Side-chain replacements in a minibinder against a bacterial BFN domain

The surface this 67-residue minibinder covered was an exposed strand edge, the adjoining sheet and a neighboring helix on a BFN domain-containing protein from candidate phyla bacteria. All structures and binding effects described here were computed, and none was measured.

Target sequence: MDNTLGTNKPAPVKMVNFIAGLLIDLPSRSKVVSVEVESGTYLVTVASANGGVSLHHLSAWDVSRSMRGDPDAIAVLRADLGRHAMAV

Starting binder: SYPYDVSVSGKDLKIDGVMDKDGEERTVYKAEFYDEQEDYTIYNLYYKDKNGKDRPLFFLVYPDLLQ

In silico complex, binder last:
């Protein structure tokens, strides 16, 4: 019952929690600070431990496949989110 | 620390200085508690886009970034 009624959390909440969790075990200590939905993509802002901020455009397709457990999609997202801890 | 002016009181969030991808400041007029995890809390920020339409922006508050 809680899954249907007590989890009136919008689907975007589950997606945000999923995206934030992709960084948990990465050594960069970077954190997802915001997610915005924009026409087939998610604009994800990541704050690095050194105070830098990076913007990532994640394909909604890749996010959807990752949430269903596709390991190739997960690897793509993790590589993207971890890549911009470096200077451009 | 956050690149924005952020303060939290209980479940209430005040935030200023949120910029869009073009560097234009979003006018956030409301922040709504959305979910709480062990390491962060998610808020839904409400702002009007250039067409006057509400847009979802999900903001994650980490207590150790609130300095």
């Amino acid at each position: 019952m809680d899954n249907t009624l007590g989890t009136n959390k919008p689907a975007p909440v589950k997606m945000v929690n999923f995206i934030a969790g992709l960084l948990i075990d990465l050594p960069s200590r970077s954190k997802v600070v915001s997610v915005e939905v924009e026409s087939g993509t998610y604009l994800v802002t990541v704050a690095s431990a050194n105070g830098g901020v990076s913007l990532h455009h994640l394909s909604a397709w890749d996010v959807s496949r990752s949430m269903r457990g596709d390991p190739d999609a997960i690897a793509v997202l993790r590589a993207d989110l971890g890549r911009h801890a470096m200077a451009v | 620390s956050y690149p924005y002016d952020v303060s939290v009181s209980g479940k209430d969030l005040k935030i200023d200085g949120v910029m869009d991808k073009d560097g234009e400041e979003r006018t956030v007029y409301k922040a709504e508690f959305y979910d709480e995890q062990e390491d962060y809390t998610i808020y839904n920020l409400y702002y009007k886009d250039k067409n006057g339409k509400d847009r979802p922006l999900f903001f994650l508050v980490y207590p150790d970034l609130l300095q």

At the start, binder Phe58 and Leu60 made backbone hydrogen bonds with target Val35 and Val33, pairing two strands, while their side chains rested on Val16 of the target helix. Each variant was compared with its parent, the best design up to that point. Replacements always refer to the binder.

K21V and R26H changed a loop lysine that grazed target Glu38 and a strand arginine salt-bridged to target Glu36. The pair was predicted to be a wash, so the parent stayed. Val21 brushed target Glu36 and Leu43, and His26 made no lasting contact. Binder Arg55 took over the bridge to Glu36, which may have offset the loss.

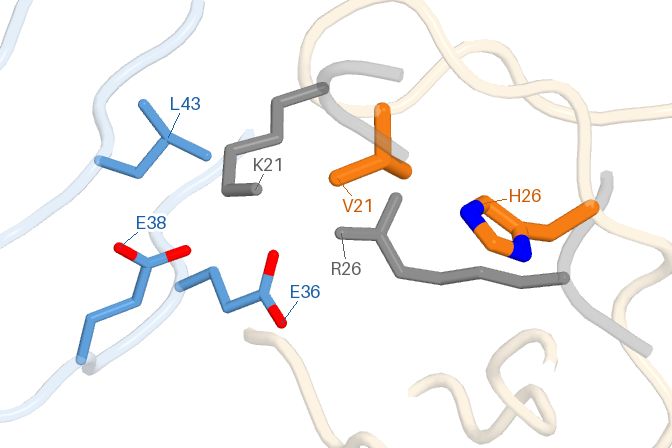
K21V and R26H near target Glu36, Glu38 and Leu43, with old side chains gray, new ones orange and target residues blue. Throughout, dashed lines are the polar contacts of just the one model drawn; the description keeps to bonds found in a majority of the models.

Y29E, D39K and D64E replaced two residues without steady target contacts and a loop aspartate, Asp64, paired with target Lys31. They were expected to raise affinity, and this became the parent. Lys39 lay against target Ile24 and bridged to Asp25, while Glu64 kept the Lys31 bridge and added packing. Glu29 stayed clear of the target. Better charge matching and longer reach plausibly helped, though no replacement was tested alone.

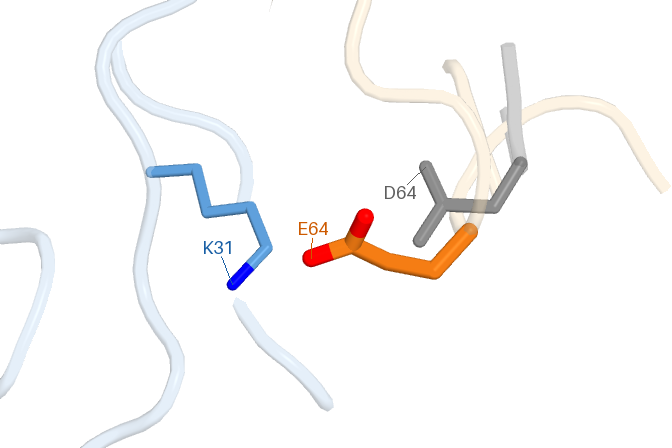
D64E beside target Lys31.

N44Q, Y47K and Y62L came next. Asn44 had skimmed target Pro10, Tyr47 had hydrogen-bonded to target Glu36, and Tyr62 had lain against target Lys31 and Val32, bonding to the latter's backbone. With these introduced, the prediction was much looser binding, and the variant was dropped. No reliable pose emerged, perhaps because two tyrosines that each supplied packing and a hydrogen bond went at once.

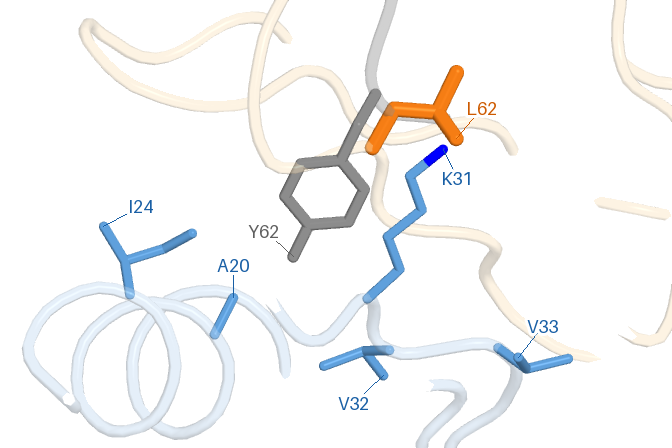
Y62L with target Lys31, Val32 and Val33.

L57F and L65I changed a strand leucine lying on target Ser34 and Glu36 and a loop leucine against target Lys31. The computed result was a setback, and neither was kept. Phe57 retained only Glu36, while Ile65 still met Lys31. The ring may have fitted less well, but contacts were also gained on the target helix, so the cause was unclear.

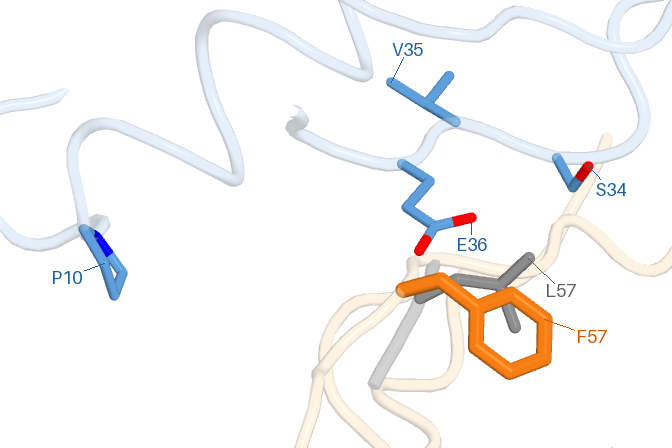
L57F near target Ser34, Val35 and Glu36.

L57D and F58V altered that same Leu57 and its neighbor, whose ring touched target Pro10, Ala11 and Val16. They were expected to lower affinity sharply and were discarded. The complex could not be modelled with confidence. An aspartate beside target Glu36 would probably be repelled, and valine would fill much less space than the ring.

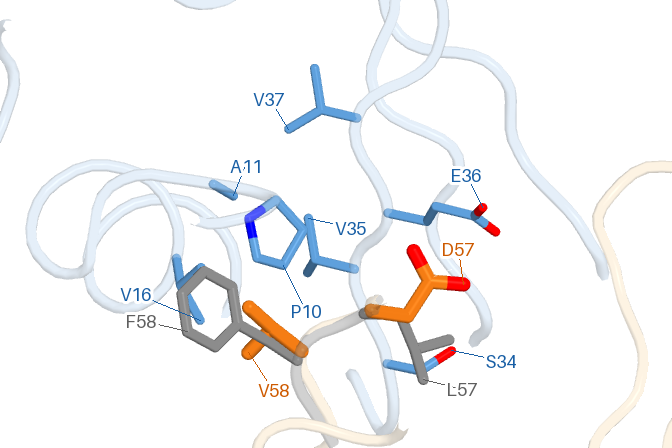
F58V and L57D laid onto the parent's pose, with target Pro10, Ala11, Val16 and Glu36.

K21W and F59K replaced two lightly engaged residues: Lys21 skirted target Glu38, Leu43, Leu55 and His57, and Phe59 brushed target Val33 and Ser34. The calculation pointed to far looser binding, with no dependable pose, and the parent stood. Such faint contacts hardly explained it, although tryptophan might have crowded the loop or lysine unsettled the pairing strand.

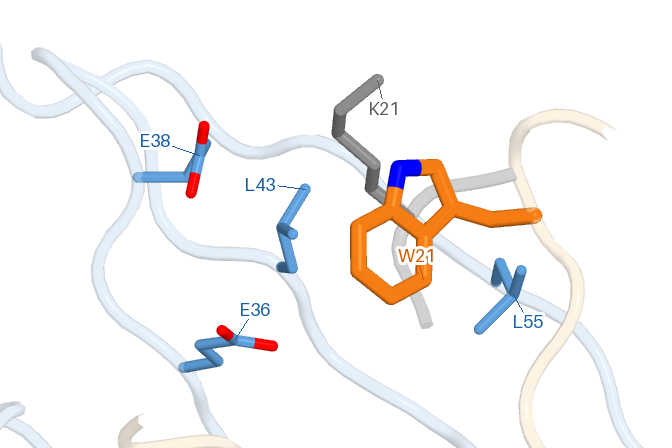
K21W laid onto the parent's pose, near target Glu36, Glu38, Leu43 and Leu55.

R55Y and Y62R removed a strand arginine just reaching target Glu36 and the tyrosine seated on target Lys31 and Val32. This was predicted to be a major setback and was rejected. The binder had no convincing placement. Arginine at 62 would give up the ring and put positive charge near target Lys31, a plausible double penalty.

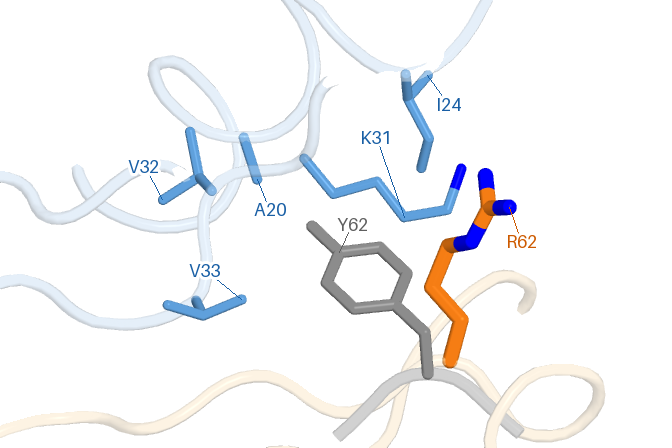
Y62R laid onto the parent's pose, beside target Lys31 and Val32.

K39N and R55Y combined the same change near target Glu36 with removal of the lysine contacting target Ile24 and Asp25. They were expected to lower affinity and were not retained. Asn39 lost both contacts, the likelier cause, while Tyr55 still grazed Glu36. Because a pose survived with R55Y here, suspicion for the previous result fell mainly on Y62R.

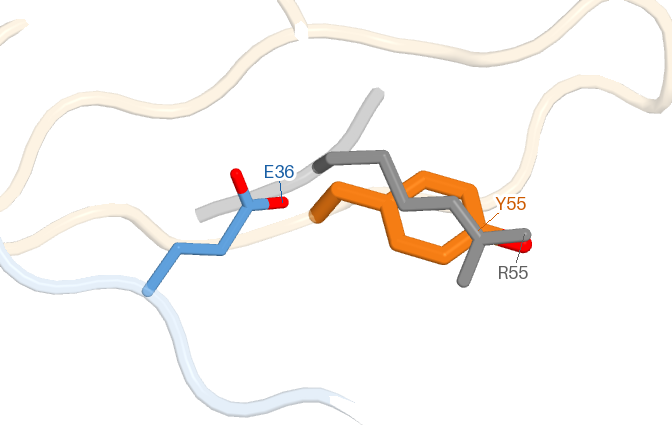
R55Y next to target Glu36.

F58L and F59V shrank both phenylalanines of the pairing strand, one against target Pro10, Ala11 and Val16, the other lightly touching target Val33 and Ser34. Modelled binding loosened, so the parent remained. Leu58 held its backbone bond but no longer reached Pro10, and Val59 kept the same faint contacts. Reduced hydrophobic bulk at either site could have been responsible.

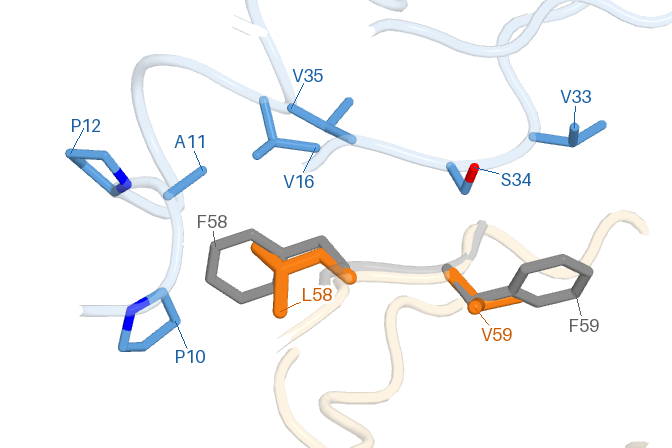
F58L and F59V with target Pro10, Ala11, Val16, Val33 and Val35.

K39Y and L60V changed the lysine at target Ile24 and Asp25 and the leucine on target Val16 and Val33. The prediction was a setback, and the variant was set aside. The binder shifted, with Val60 keeping its partners and Tyr39 finding none. Losing the lysine's charge pair again seemed a reasonable explanation.

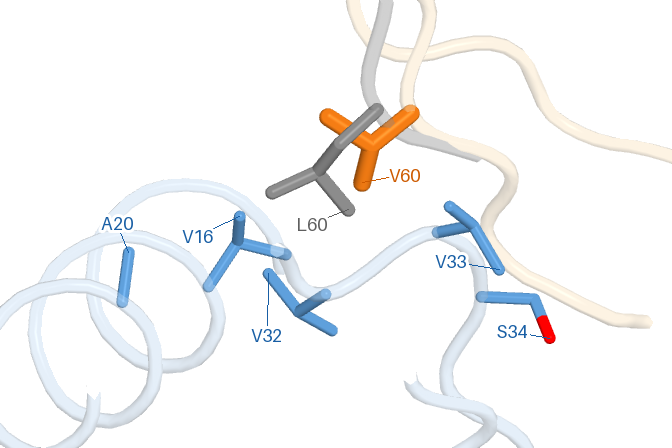
L60V among target Val16, Ala20 and Val33.

Y62R and E64Q altered two loop residues around target Lys31: the tyrosine that also bonded to the target Val32 backbone, and the salt-bridging glutamate. Affinity was expected to fall steeply, and neither was carried forward. No trustworthy pose was found. Adding a positive charge while removing a negative one probably made this loop a poor match for the lysine.

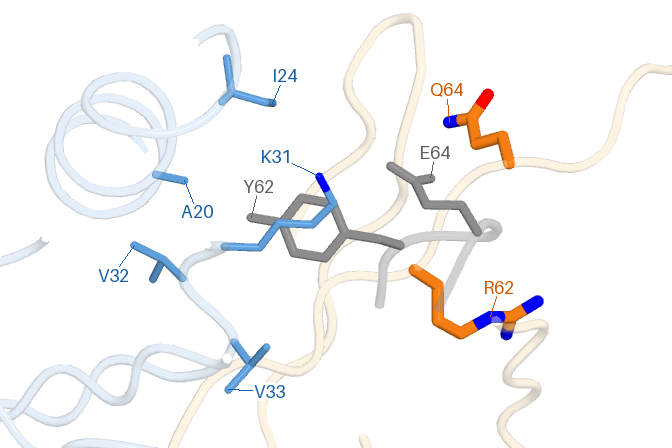
Y62R and E64Q laid onto the parent's pose, near target Lys31 and Val32.

K21T and F58Y replaced the lysine hovering near target Glu38 and the ring on target Pro10, Ala11 and Val16. With both introduced, predicted binding held steady, and the parent was kept. Thr21 settled against target Glu38 and Leu43, while Tyr58 met target Val16 and Val35 with its backbone bond intact. Preserving an aromatic ring apparently sufficed.

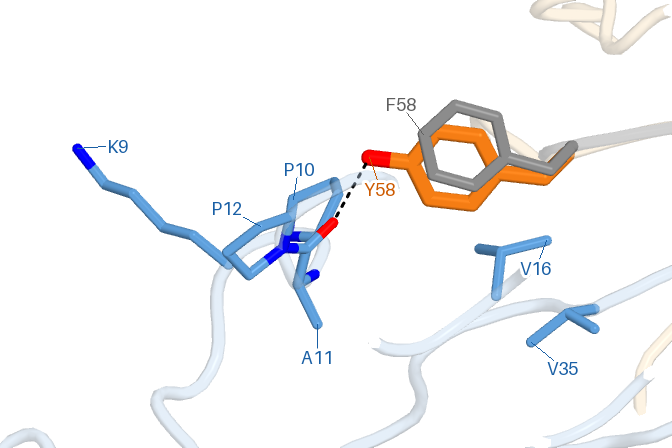
F58Y with target Pro10, Ala11, Val16 and Val35.

F58Y and L60V changed both residues that sat on target Val16 while bonding to the target strand. This too was computed to be a wash, leaving the parent in place. Tyr58 added a hydrogen bond to the target Ala11 backbone, and Val60 touched target Ala20 and Val33. Valine looked tolerable here, suggesting that K39Y had been the costlier half of its earlier pairing.

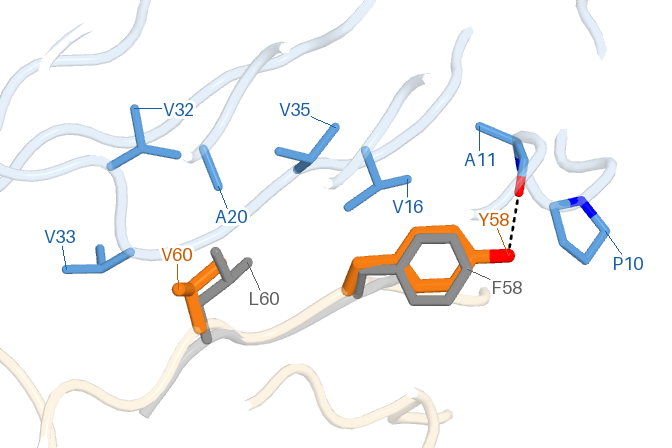
F58Y and L60V near target Ala11, Val16, Ala20, Val33 and Val35.

Y34F, F59Y and E64D were conservative changes to residues lying on target Val13, brushing target Val33 and Ser34, and bridging to target Lys31, respectively. They were expected to lower affinity greatly and were dropped. Without a credible pose, the contacts offered little explanation. Asp64 had been tolerated in the starting design, so the hydroxyl removed at 34 or added at 59 seemed more suspect.

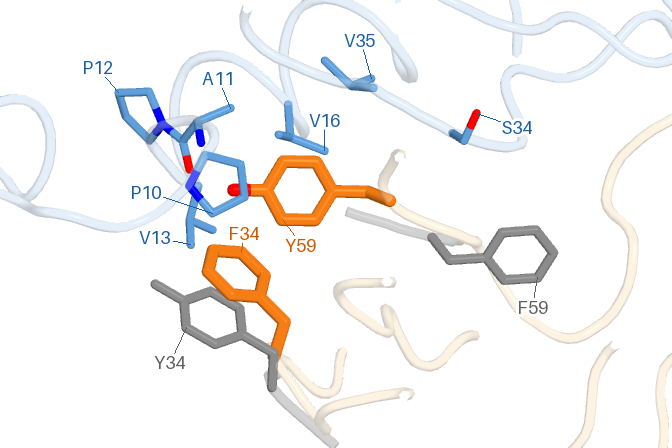
F59Y and Y34F laid onto the parent's pose, with target Pro10, Val13, Val16 and Ser34.

K21R and P56S replaced the lysine at the fringe of target Glu38 and a strand proline resting on target Pro10. The prediction was tighter binding, and this became the parent. Arg21 lay against Glu38 and formed a salt bridge, while Ser56 only grazed target Glu36. Binder Asp35 also gained a bridge to target Lys9, and binder Gln37 a hydrogen bond to target Asn17. Arginine's reach probably helped, though removing proline from a strand may have contributed.

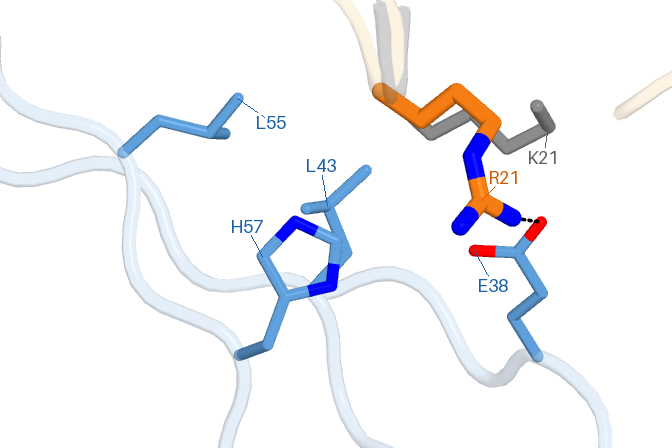
K21R with target Glu38, Leu43, Leu55 and His57.

Y2V, Y47H and Y62V removed three tyrosines, the first on target Val33, the second bonded to target Glu36 and the third on target Lys31 and Val32. The computed outcome was a severe setback, and the parent stood. No pose could be trusted. That fitted the other losses of Tyr62, although Tyr47 could also have mattered.

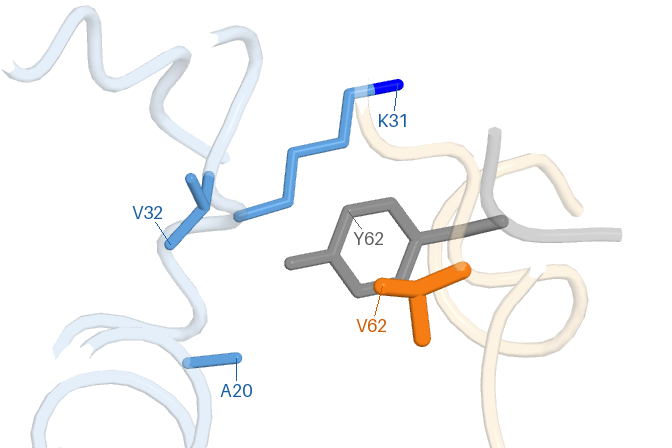
Y62V near target Ala20, Lys31 and Val32.

Y2S and L65M changed loop residues near the binder's two ends, which touched target Val33 and Lys31 respectively. They were expected to raise affinity and were adopted. Neither new side chain held a steady contact, but binder Tyr4 now covered Val33. That exchange may have allowed a better fit, though the contacts did not clearly account for the gain.

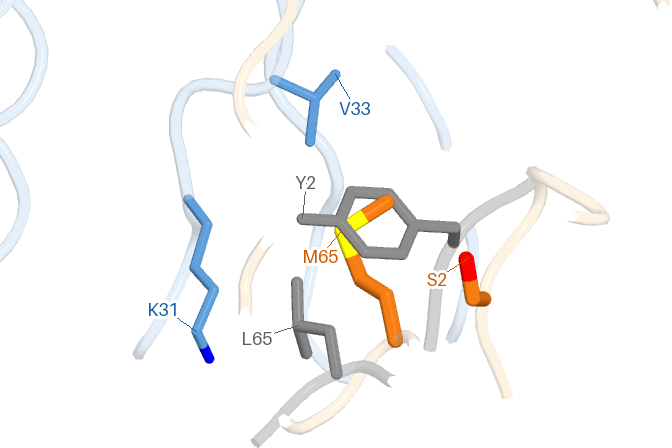
L65M and Y2S with target Lys31 and Val33.

P3Q, D35M and Y47N replaced a loop proline on target Ala47 and Val53, a strand aspartate bridged to target Lys9, and the tyrosine bonded to target Glu36. Modelled binding became much looser, and the variant was rejected. The binder shifted, Gln3 and Asn47 lost their hold, and Met35 merely skimmed Lys9. Binder Arg21 traded target Glu38 for Glu36. New salt bridges apparently could not make up for three disrupted sites.

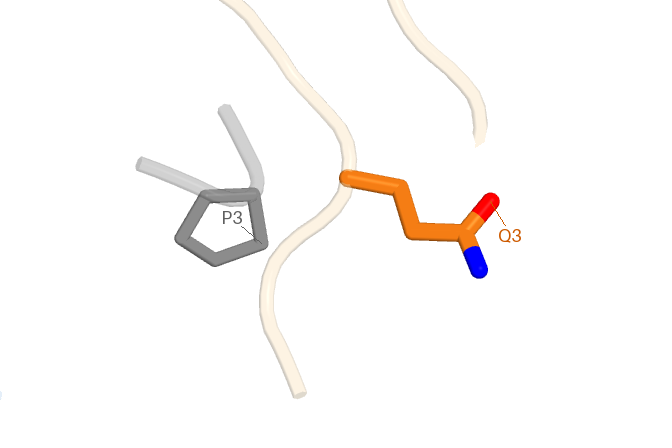
P3Q with the old binder laid onto the new pose and no target residue near enough to draw.

The best design carried Y2S, K21R, Y29E, D39K, P56S, D64E and L65M. It was predicted to bind far better than the start, with a confidently modelled interface.

Final binder: SSPYDVSVSGKDLKIDGVMDRDGEERTVEKAEFYDEQEKYTIYNLYYKDKNGKDRSLFFLVYPEMLQ

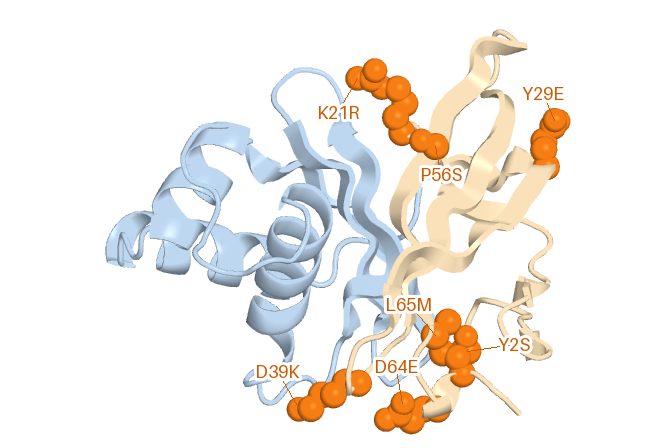
The final complex, with the target pale blue, the binder pale orange and side chains that differ from the start as orange spheres.

Overall, the predictions favored a binder strand paired with target Val33 and Val35 and carrying hydrophobic side chains: leucine at 57, phenylalanine or tyrosine at 58, phenylalanine at 59, and leucine at 60, where valine was tolerated alongside Tyr58. They also favored keeping binder Tyr62 against target Lys31 and Val32, Tyr47 at target Glu36 and, on thinner evidence, Tyr34 on target Val13 and Pro3 on target Val53. Every variant lacking Tyr62 or Tyr47 fared far worse, although each carried other replacements too.

Around that core, the predictions favored complementary charges: arginine at binder 21 for target Glu38, aspartate at 35 for target Lys9, lysine at 39 near target Ile24 and Asp25, and glutamate at 64 near target Lys31, though the last two salt bridges were absent from the final model. The changes they suggested avoiding were charged residues at binder 57 or 59, smaller nonaromatic side chains at 58, and positive charge facing target Lys31.